The target is a phosphonate transporter from an unclassified Sphingomonas.

Target sequence: MSEASFETVAIGDLDGMTADERDALPYGVVGFGADTNVAIYNATEARMSGLDPSTVVGVPFFDAVGQCMNNFMVAQRFEDEAAIDDIIPYVLTLRMRPTKVRLRLLADQEIPYRYILIER

Starting minibinder: MDPEAVLKLIDSMNLSELKEFAKNRNRQYERWGKKRLKKYAKMSEEKIAKIFKISLKNTILNELEFGIYDEN

Predicted starting complex, target first:
Amino acid sequence: MSEASFETVAIGDLDGMTADERDALPYGVVGFGADTNVAIYNATEARMSGLDPSTVVGVPFFDAVGQCMNNFMVAQRFEDEAAIDDIIPYVLTLRMRPTKVRLRLLADQEIPYRYILIER
Amino acid sequence: MDPEAVLKLIDSMNLSELKEFAKNRNRQYERWGKKRLKKYAKMSEEKIAKIFKISLKNTILNELEFGIYDEN
Repeated sequence: MSEASFETVAIGDLDGMTADERDALPYGVVGFGADTNVAIYNATEARMSGLDPSTVVGVPFFDAVGQCMNNFMVAQRFEDEAAIDDIIPYVLTLRMRPTKVRLRLLADQEIPYRYILIER
Repeated sequence: MDPEAVLKLIDSMNLSELKEFAKNRNRQYERWGKKRLKKYAKMSEEKIAKIFKISLKNTILNELEFGIYDEN
């Protein structure tokens, strides 16, 4: 199995994980479809965001929870690029307090979900 | 102008002012804005303005911290 580190986890391995396996990761995982509806919201991200996954799954990510990423730096890239693997430094503004993080943006033409990994 | 003043100014803007601000900031933001106006065409202007405010303020905070999205 590939190493599951933030920098090196392969999107295919991430996509193939169980919910319990993703919940054990030390970084946040958000997976969403082409319609941006959240399908995956792991326990690490839920804890850090203060949101219950049951309130997030099925909701358009960039119109709700991820409004601070509804811009040309994040949301538009997933619209424009069929394949992405890029780590960007980023300021999250959840709860109105700016927080420096790293985001890893993952997309692959063969995999139906796009992913945003969040390392705090 | 200091960053806190810019963030407060954005909060006071209407949609027309927000669109002009985004256009003057950079071409990628103007492009984003046009796509979002199409996407949100059925929303009230007040609701669209809130979306623009959140987006613009976050972009400014990222530029202050990292400078990586500034085309100017």

All structures and binding effects described here are computed predictions, not measurements.

Binder W32, in helix 3, hydrogen bonds to target N70, including its backbone, and rests against N70, N71, F72 and Q76. Is predicted binding better after W to Y at position 32, or not?

Not. It's worse, so the starting design remains the reference, the best so far. Tyrosine keeps a bond to target N70 but loses the backbone bond and the F72 contact, suggesting that the larger indole fits better.

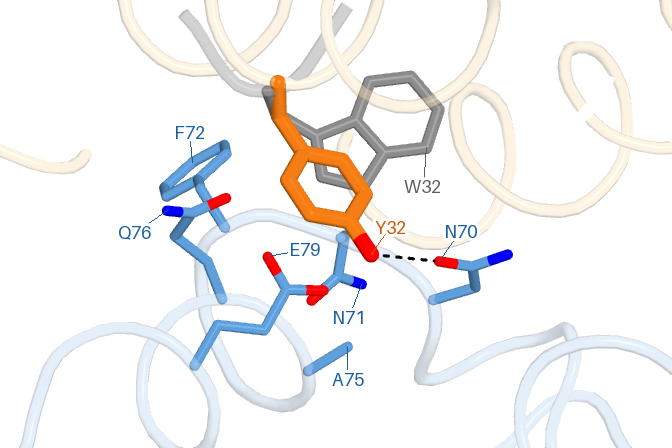
W (gray) to Y (orange) at binder position 32, with target residues including N70, F72 and Q76 in blue. In every panel, a dashed line is a polar contact in that particular model; only those that persist from model to model count as bonds in the text.

Binder R36, in helix 3, hydrogen bonds to target N70 and forms a salt bridge with E79. Compare R to H at position 36 with the reference: which is predicted to bind more tightly?

Neither; they look equivalent, and the reference stays. Histidine only grazes target N70, but new interactions, including a salt bridge from binder K39 to target E79, may compensate.

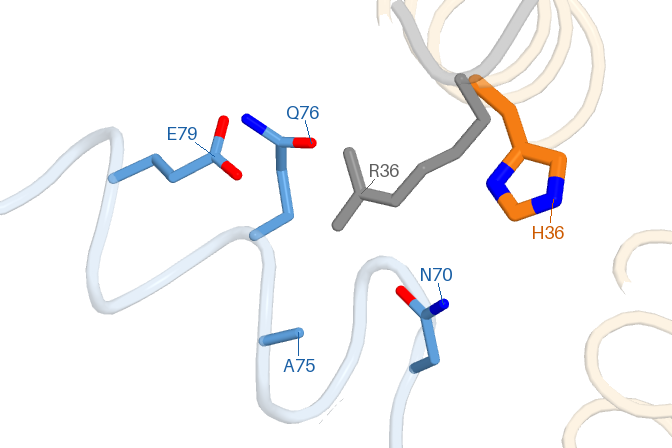
R to H at position 36, with target N70 and E79.

Binder Y40, in helix 3, lies against target D63 and hydrogen bonds to D63 and N70. For binding, is Y to W at position 40 an upgrade or a downgrade?

A large predicted downgrade, with no reliable placement of the binder. Tryptophan is bulkier and lacks the hydroxyl that probably links these two target residues.

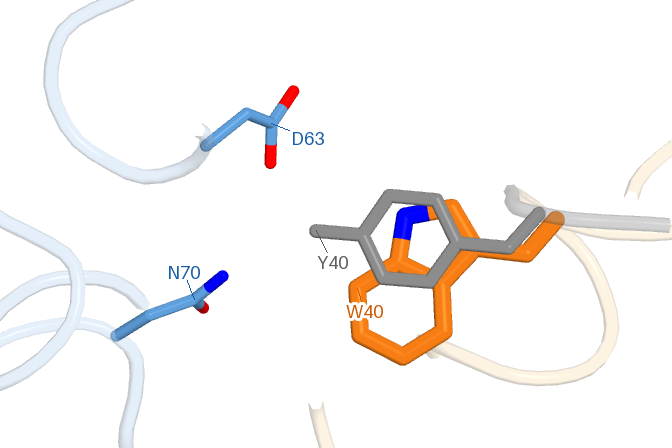
Y to W at position 40, with target D63 and N70.

R to N at position 36 shortens the binder side chain that reaches target N70 and E79. Is this design worth pursuing for binding?

No, it is predicted to bind worse. Asparagine merely brushes target N70 and Q76; short and neutral, it apparently cannot replace either of arginine's bonds.

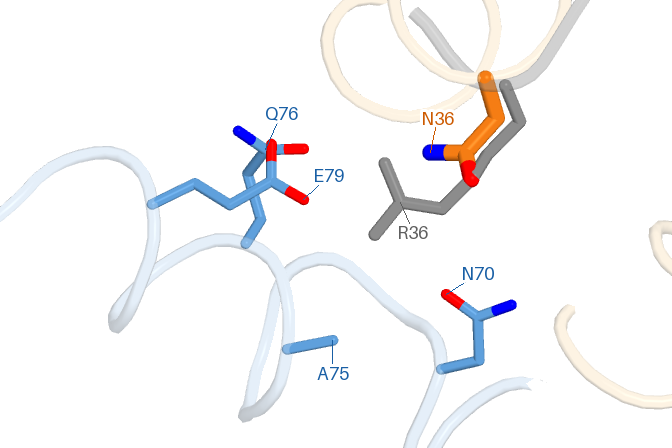
R to N at position 36, with target N70, Q76 and E79.

Binder K50, in helix 4, has no consistent contact with the target. Is modelled binding better after K to F at position 50, or not?

Better, yes, and this design becomes the reference. Phenylalanine only skims target Q67, but binder I54 gains contact with target C68, and binder N58 gains hydrogen bonds to target N71 and T93. The benefit may come indirectly, from how helix 4 settles.

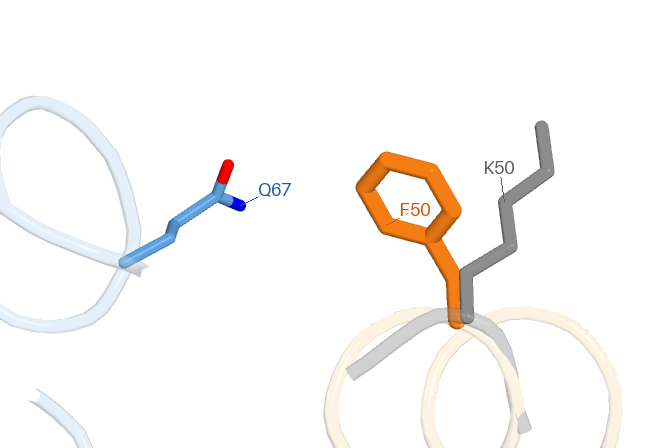
K to F at position 50, with target Q67.

Y to N at position 40 puts a small amide in place of the binder tyrosine bonded to target D63 and N70. Which is expected to bind more tightly, this design or the reference?

The reference, by far. The variant has no dependable bound structure. Since tryptophan also fails, the site probably needs tyrosine's combination of reach and hydroxyl.

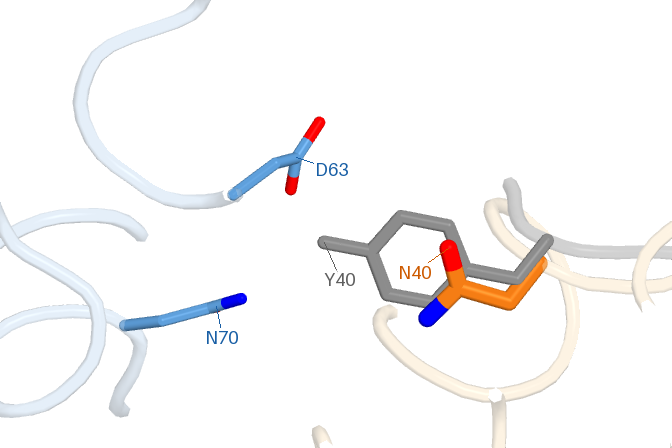
Y to N at position 40, overlaid on the earlier design's pose, with target D63 and N70.

R to E at position 36 reverses the charge of the binder residue bonded to target N70 and E79. Is that an upgrade or a downgrade for predicted binding?

A steep downgrade. The binder's position becomes uncertain, plausibly because glutamate repels target E79.

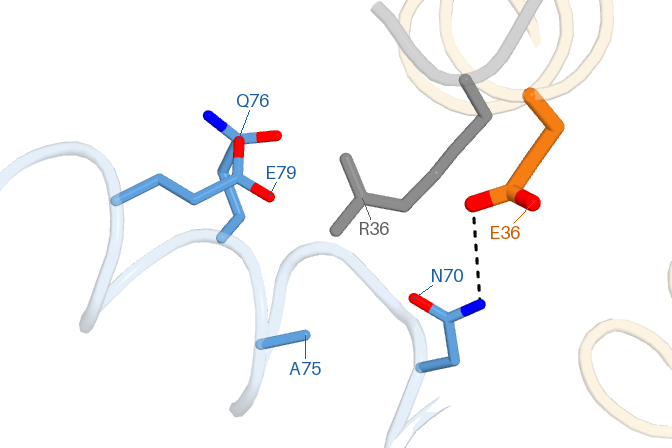
R to E at position 36, with target N70 and E79.

Binder N62, in helix 4, nestles among target M73, Y90 and V91 and hydrogen bonds to the V91 backbone. Is N to L at position 62 worth pursuing?

No, computed binding is far worse. Leucine touches the same neighbours but cannot make the hydrogen bond. Even among these largely hydrophobic side chains, the target backbone seems to need a polar partner.

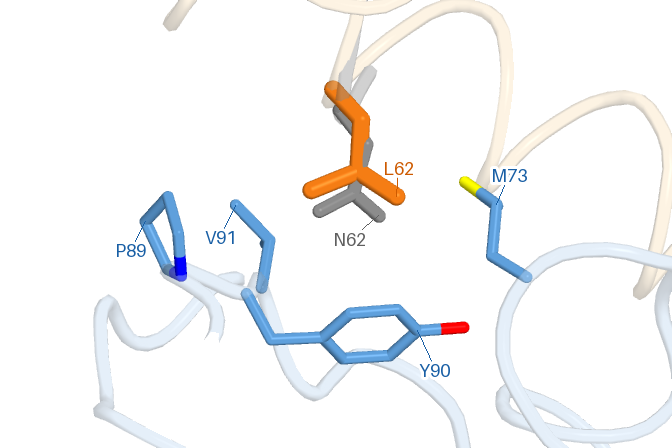
N to L at position 62, with target M73, Y90 and V91.

R to K at position 36 keeps a positive charge where the binder meets target N70 and E79. Is predicted binding better after this mutation, or not?

Not. It's much worse. Lysine retains the salt bridge to target E79 but drops the N70 bond, so charge alone appears insufficient. The contacts don't fully explain why it fares worse than asparagine, which loses both.

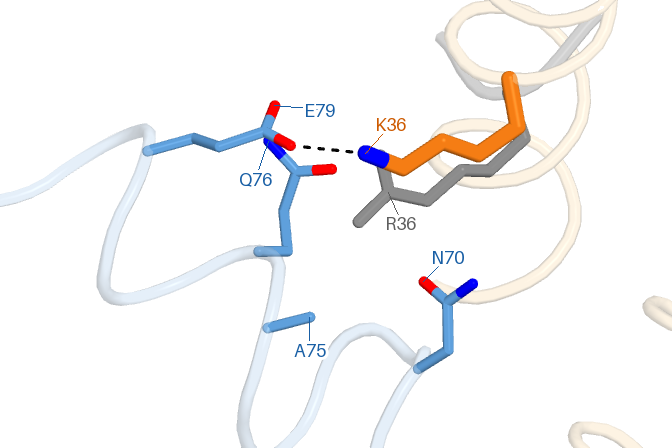
R to K at position 36, with target N70 and E79.

R to Y at position 36 replaces the same binder arginine, partner of target N70 and E79, with an aromatic residue. Which has the tighter modelled binding, this design or the reference?

The reference does. Tyrosine leans on target N70 and hydrogen bonds to Q67. Binder K39 picks up target E79, as it does with histidine, but here binder R31 loses its salt bridge to target D80, which may tip the balance.

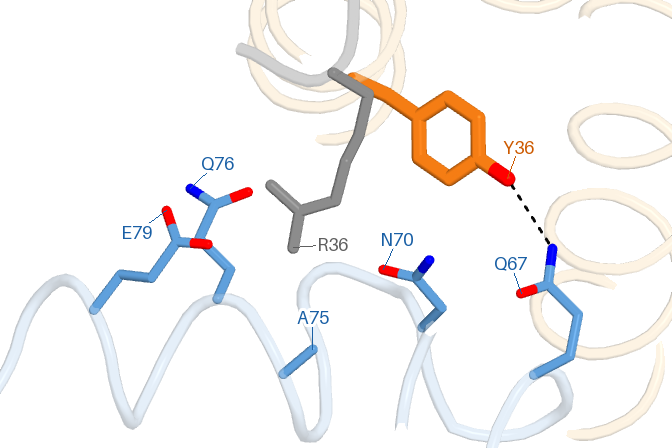
R to Y at position 36, with target Q67, N70 and E79.

Binder E63, in helix 4, makes only glancing contact with target F72. For binding, is E to A at position 63 an upgrade or a downgrade?

A large predicted downgrade. Alanine has no lasting target contact, binder I54 loses target C68, and binder N58 loses its bond to target N71. The effect may be indirect, as glutamate's own contact doesn't explain its size.

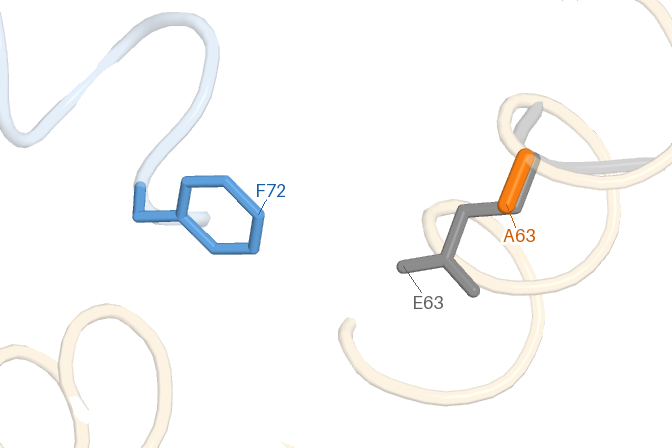
E to A at position 63, with target F72.

Binder S55, in helix 4, hydrogen bonds to the backbone of target N70. Is S to A at position 55 worth pursuing?

Yes, it is predicted to bind better, and A55 joins F50 in the reference. Alanine lightly touches target Q67 and N70. Binder T59 gains a hydrogen bond to target N71, while binder W32 and N58 each lose a bond. Alanine's preference for helices may help; the contacts alone give no clear reason.

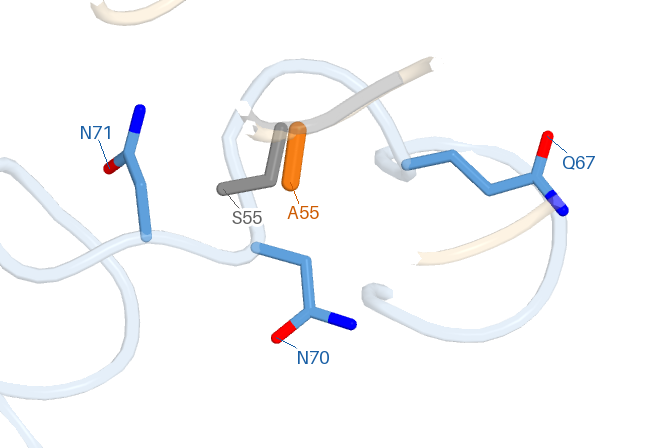
S to A at position 55, with target Q67, N70 and N71.

Binder Y29, in helix 3, sits against target F72. Is computed binding better after Y to D at position 29, or not?

Not. It's worse. Aspartate still reaches target F72, but a small, charged group is probably a poorer companion for that ring than another aromatic.

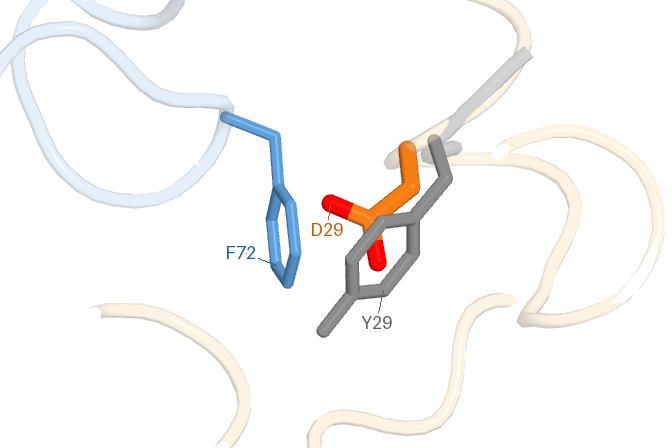
Y to D at position 29, with target F72.

Binder I54, in helix 4, rests on target Q67. Compare I to P at position 54 with the reference: which is predicted to hold the target more tightly?

The reference is. Proline keeps the contact with target Q67, but it lacks a backbone amide hydrogen and may distort the helix. Elsewhere, binder K39 loses a salt bridge to target D63.

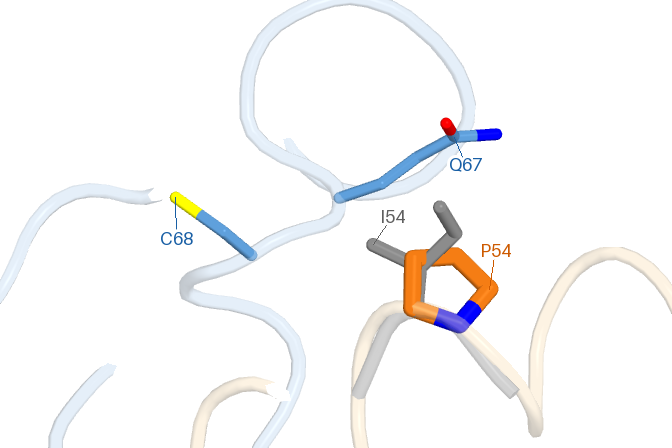
I to P at position 54, with target Q67 and C68.

Binder E65, in helix 4, lies against target V91 and K100 and forms a salt bridge with K100. Is E to D at position 65 an upgrade or a downgrade for modelled binding?

A severe downgrade, with no convincing bound arrangement. Aspartate has the same charge but is one carbon shorter, so reach to target K100 probably matters.

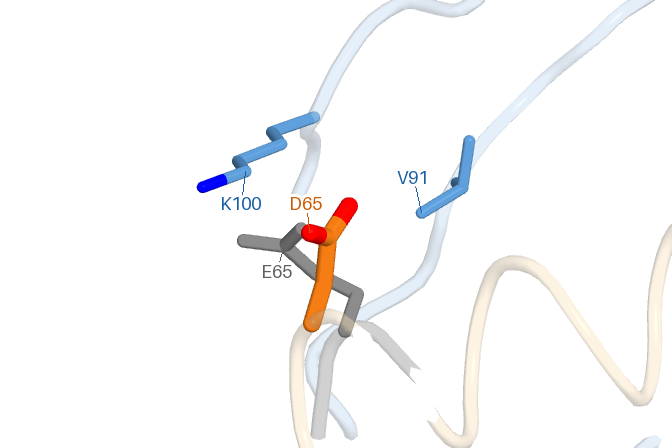
E to D at position 65, with target V91 and K100.

Binder Q28, in helix 3, contacts target F72. Is Q to F at position 28 worth pursuing?

No, it is expected to bind far worse. Phenylalanine touches target F72, but binder Y29 no longer does. The new ring may displace its neighbour instead of adding to the interface.

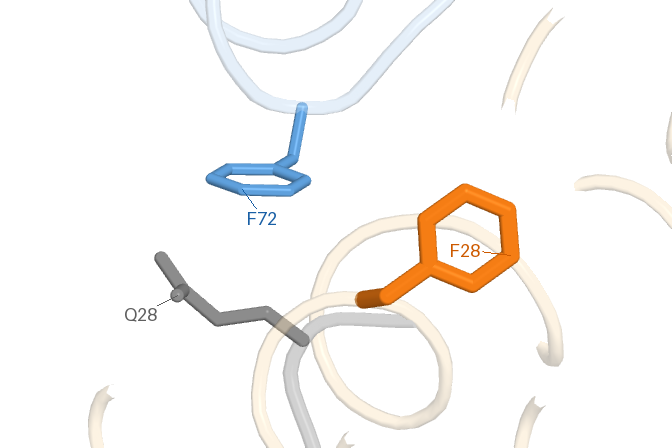
Q to F at position 28, with target F72.

In the reference, binder W32 bonds to the backbone of target N70 and covers N70, N71 and Q76. Is predicted binding better after W to I at position 32, or not?

Not. It's far worse, and the binder cannot be placed with confidence. Isoleucine offers neither a ring nor a side-chain hydrogen bond donor, which may explain why it costs more than tyrosine.

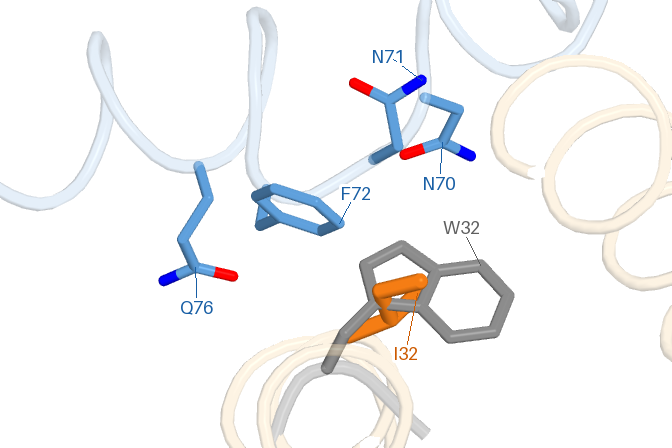
W to I at position 32, with target N70, N71 and Q76.

Binder N58, in helix 4, touches target C68 and Y90 and hydrogen bonds to Y90, T93 and the V91 backbone. Compare N to S at position 58 with the reference: which is predicted to bind more tightly?

The serine variant, which becomes the reference. Serine stays against target C68 and bonds to its backbone, while binder A55 settles onto target N70. The smaller side chain may permit a closer fit that outweighs the lost bonds.

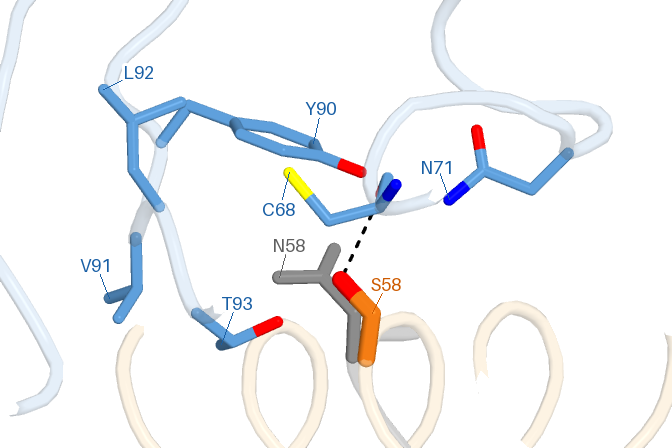
N to S at position 58, with target C68, Y90, V91 and T93.

The best design overall carries K to F at position 50, S to A at position 55 and N to S at position 58. It is predicted to bind far better than the start, and its interface is modelled with confidence.

Final sequence: MDPEAVLKLIDSMNLSELKEFAKNRNRQYERWGKKRLKKYAKMSEEKIAFIFKIALKSTILNELEFGIYDEN

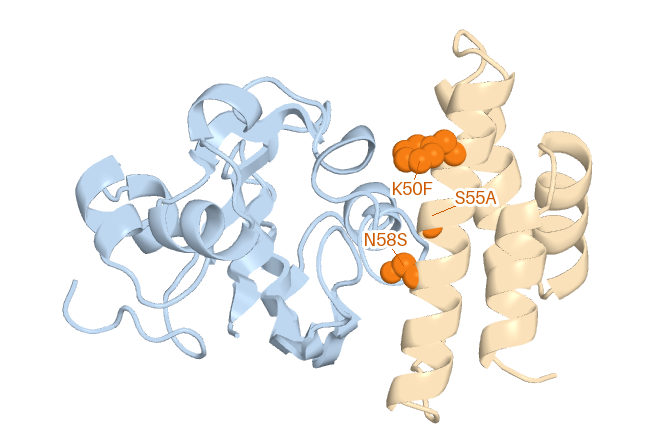
The final complex, with the target pale blue, the binder pale orange and the mutated side chains as orange spheres.

Against this target, the predictions favor precisely sized polar and aromatic side chains. On binder helix 3, they favor an indole at 32 against target N70, N71 and Q76, a tyrosine at 40 linking target D63 and N70, and an arginine at 36 spanning target N70 and E79, where histidine is the only tested substitute that holds level. Binder Q28 and Y29 are preferred beside target F72.

On binder helix 4, they favor an amide at 62 for the target V91 backbone, glutamate's full length at 65 for target K100, and small residues at 55 and 58 near target N70 and C68. Binder F50 and E63 are also favored despite little direct contact. Binder F66 rests on target P89, Y90, V91 and K100, though no mutation tests it.

The predictions argue against acidic residues at binder positions 29 and 36, proline at 54, phenylalanine at 28 and purely hydrophobic replacements at 32 and 62. They also warn against assuming that a swap is safe at 36 or 65 just because it keeps the charge.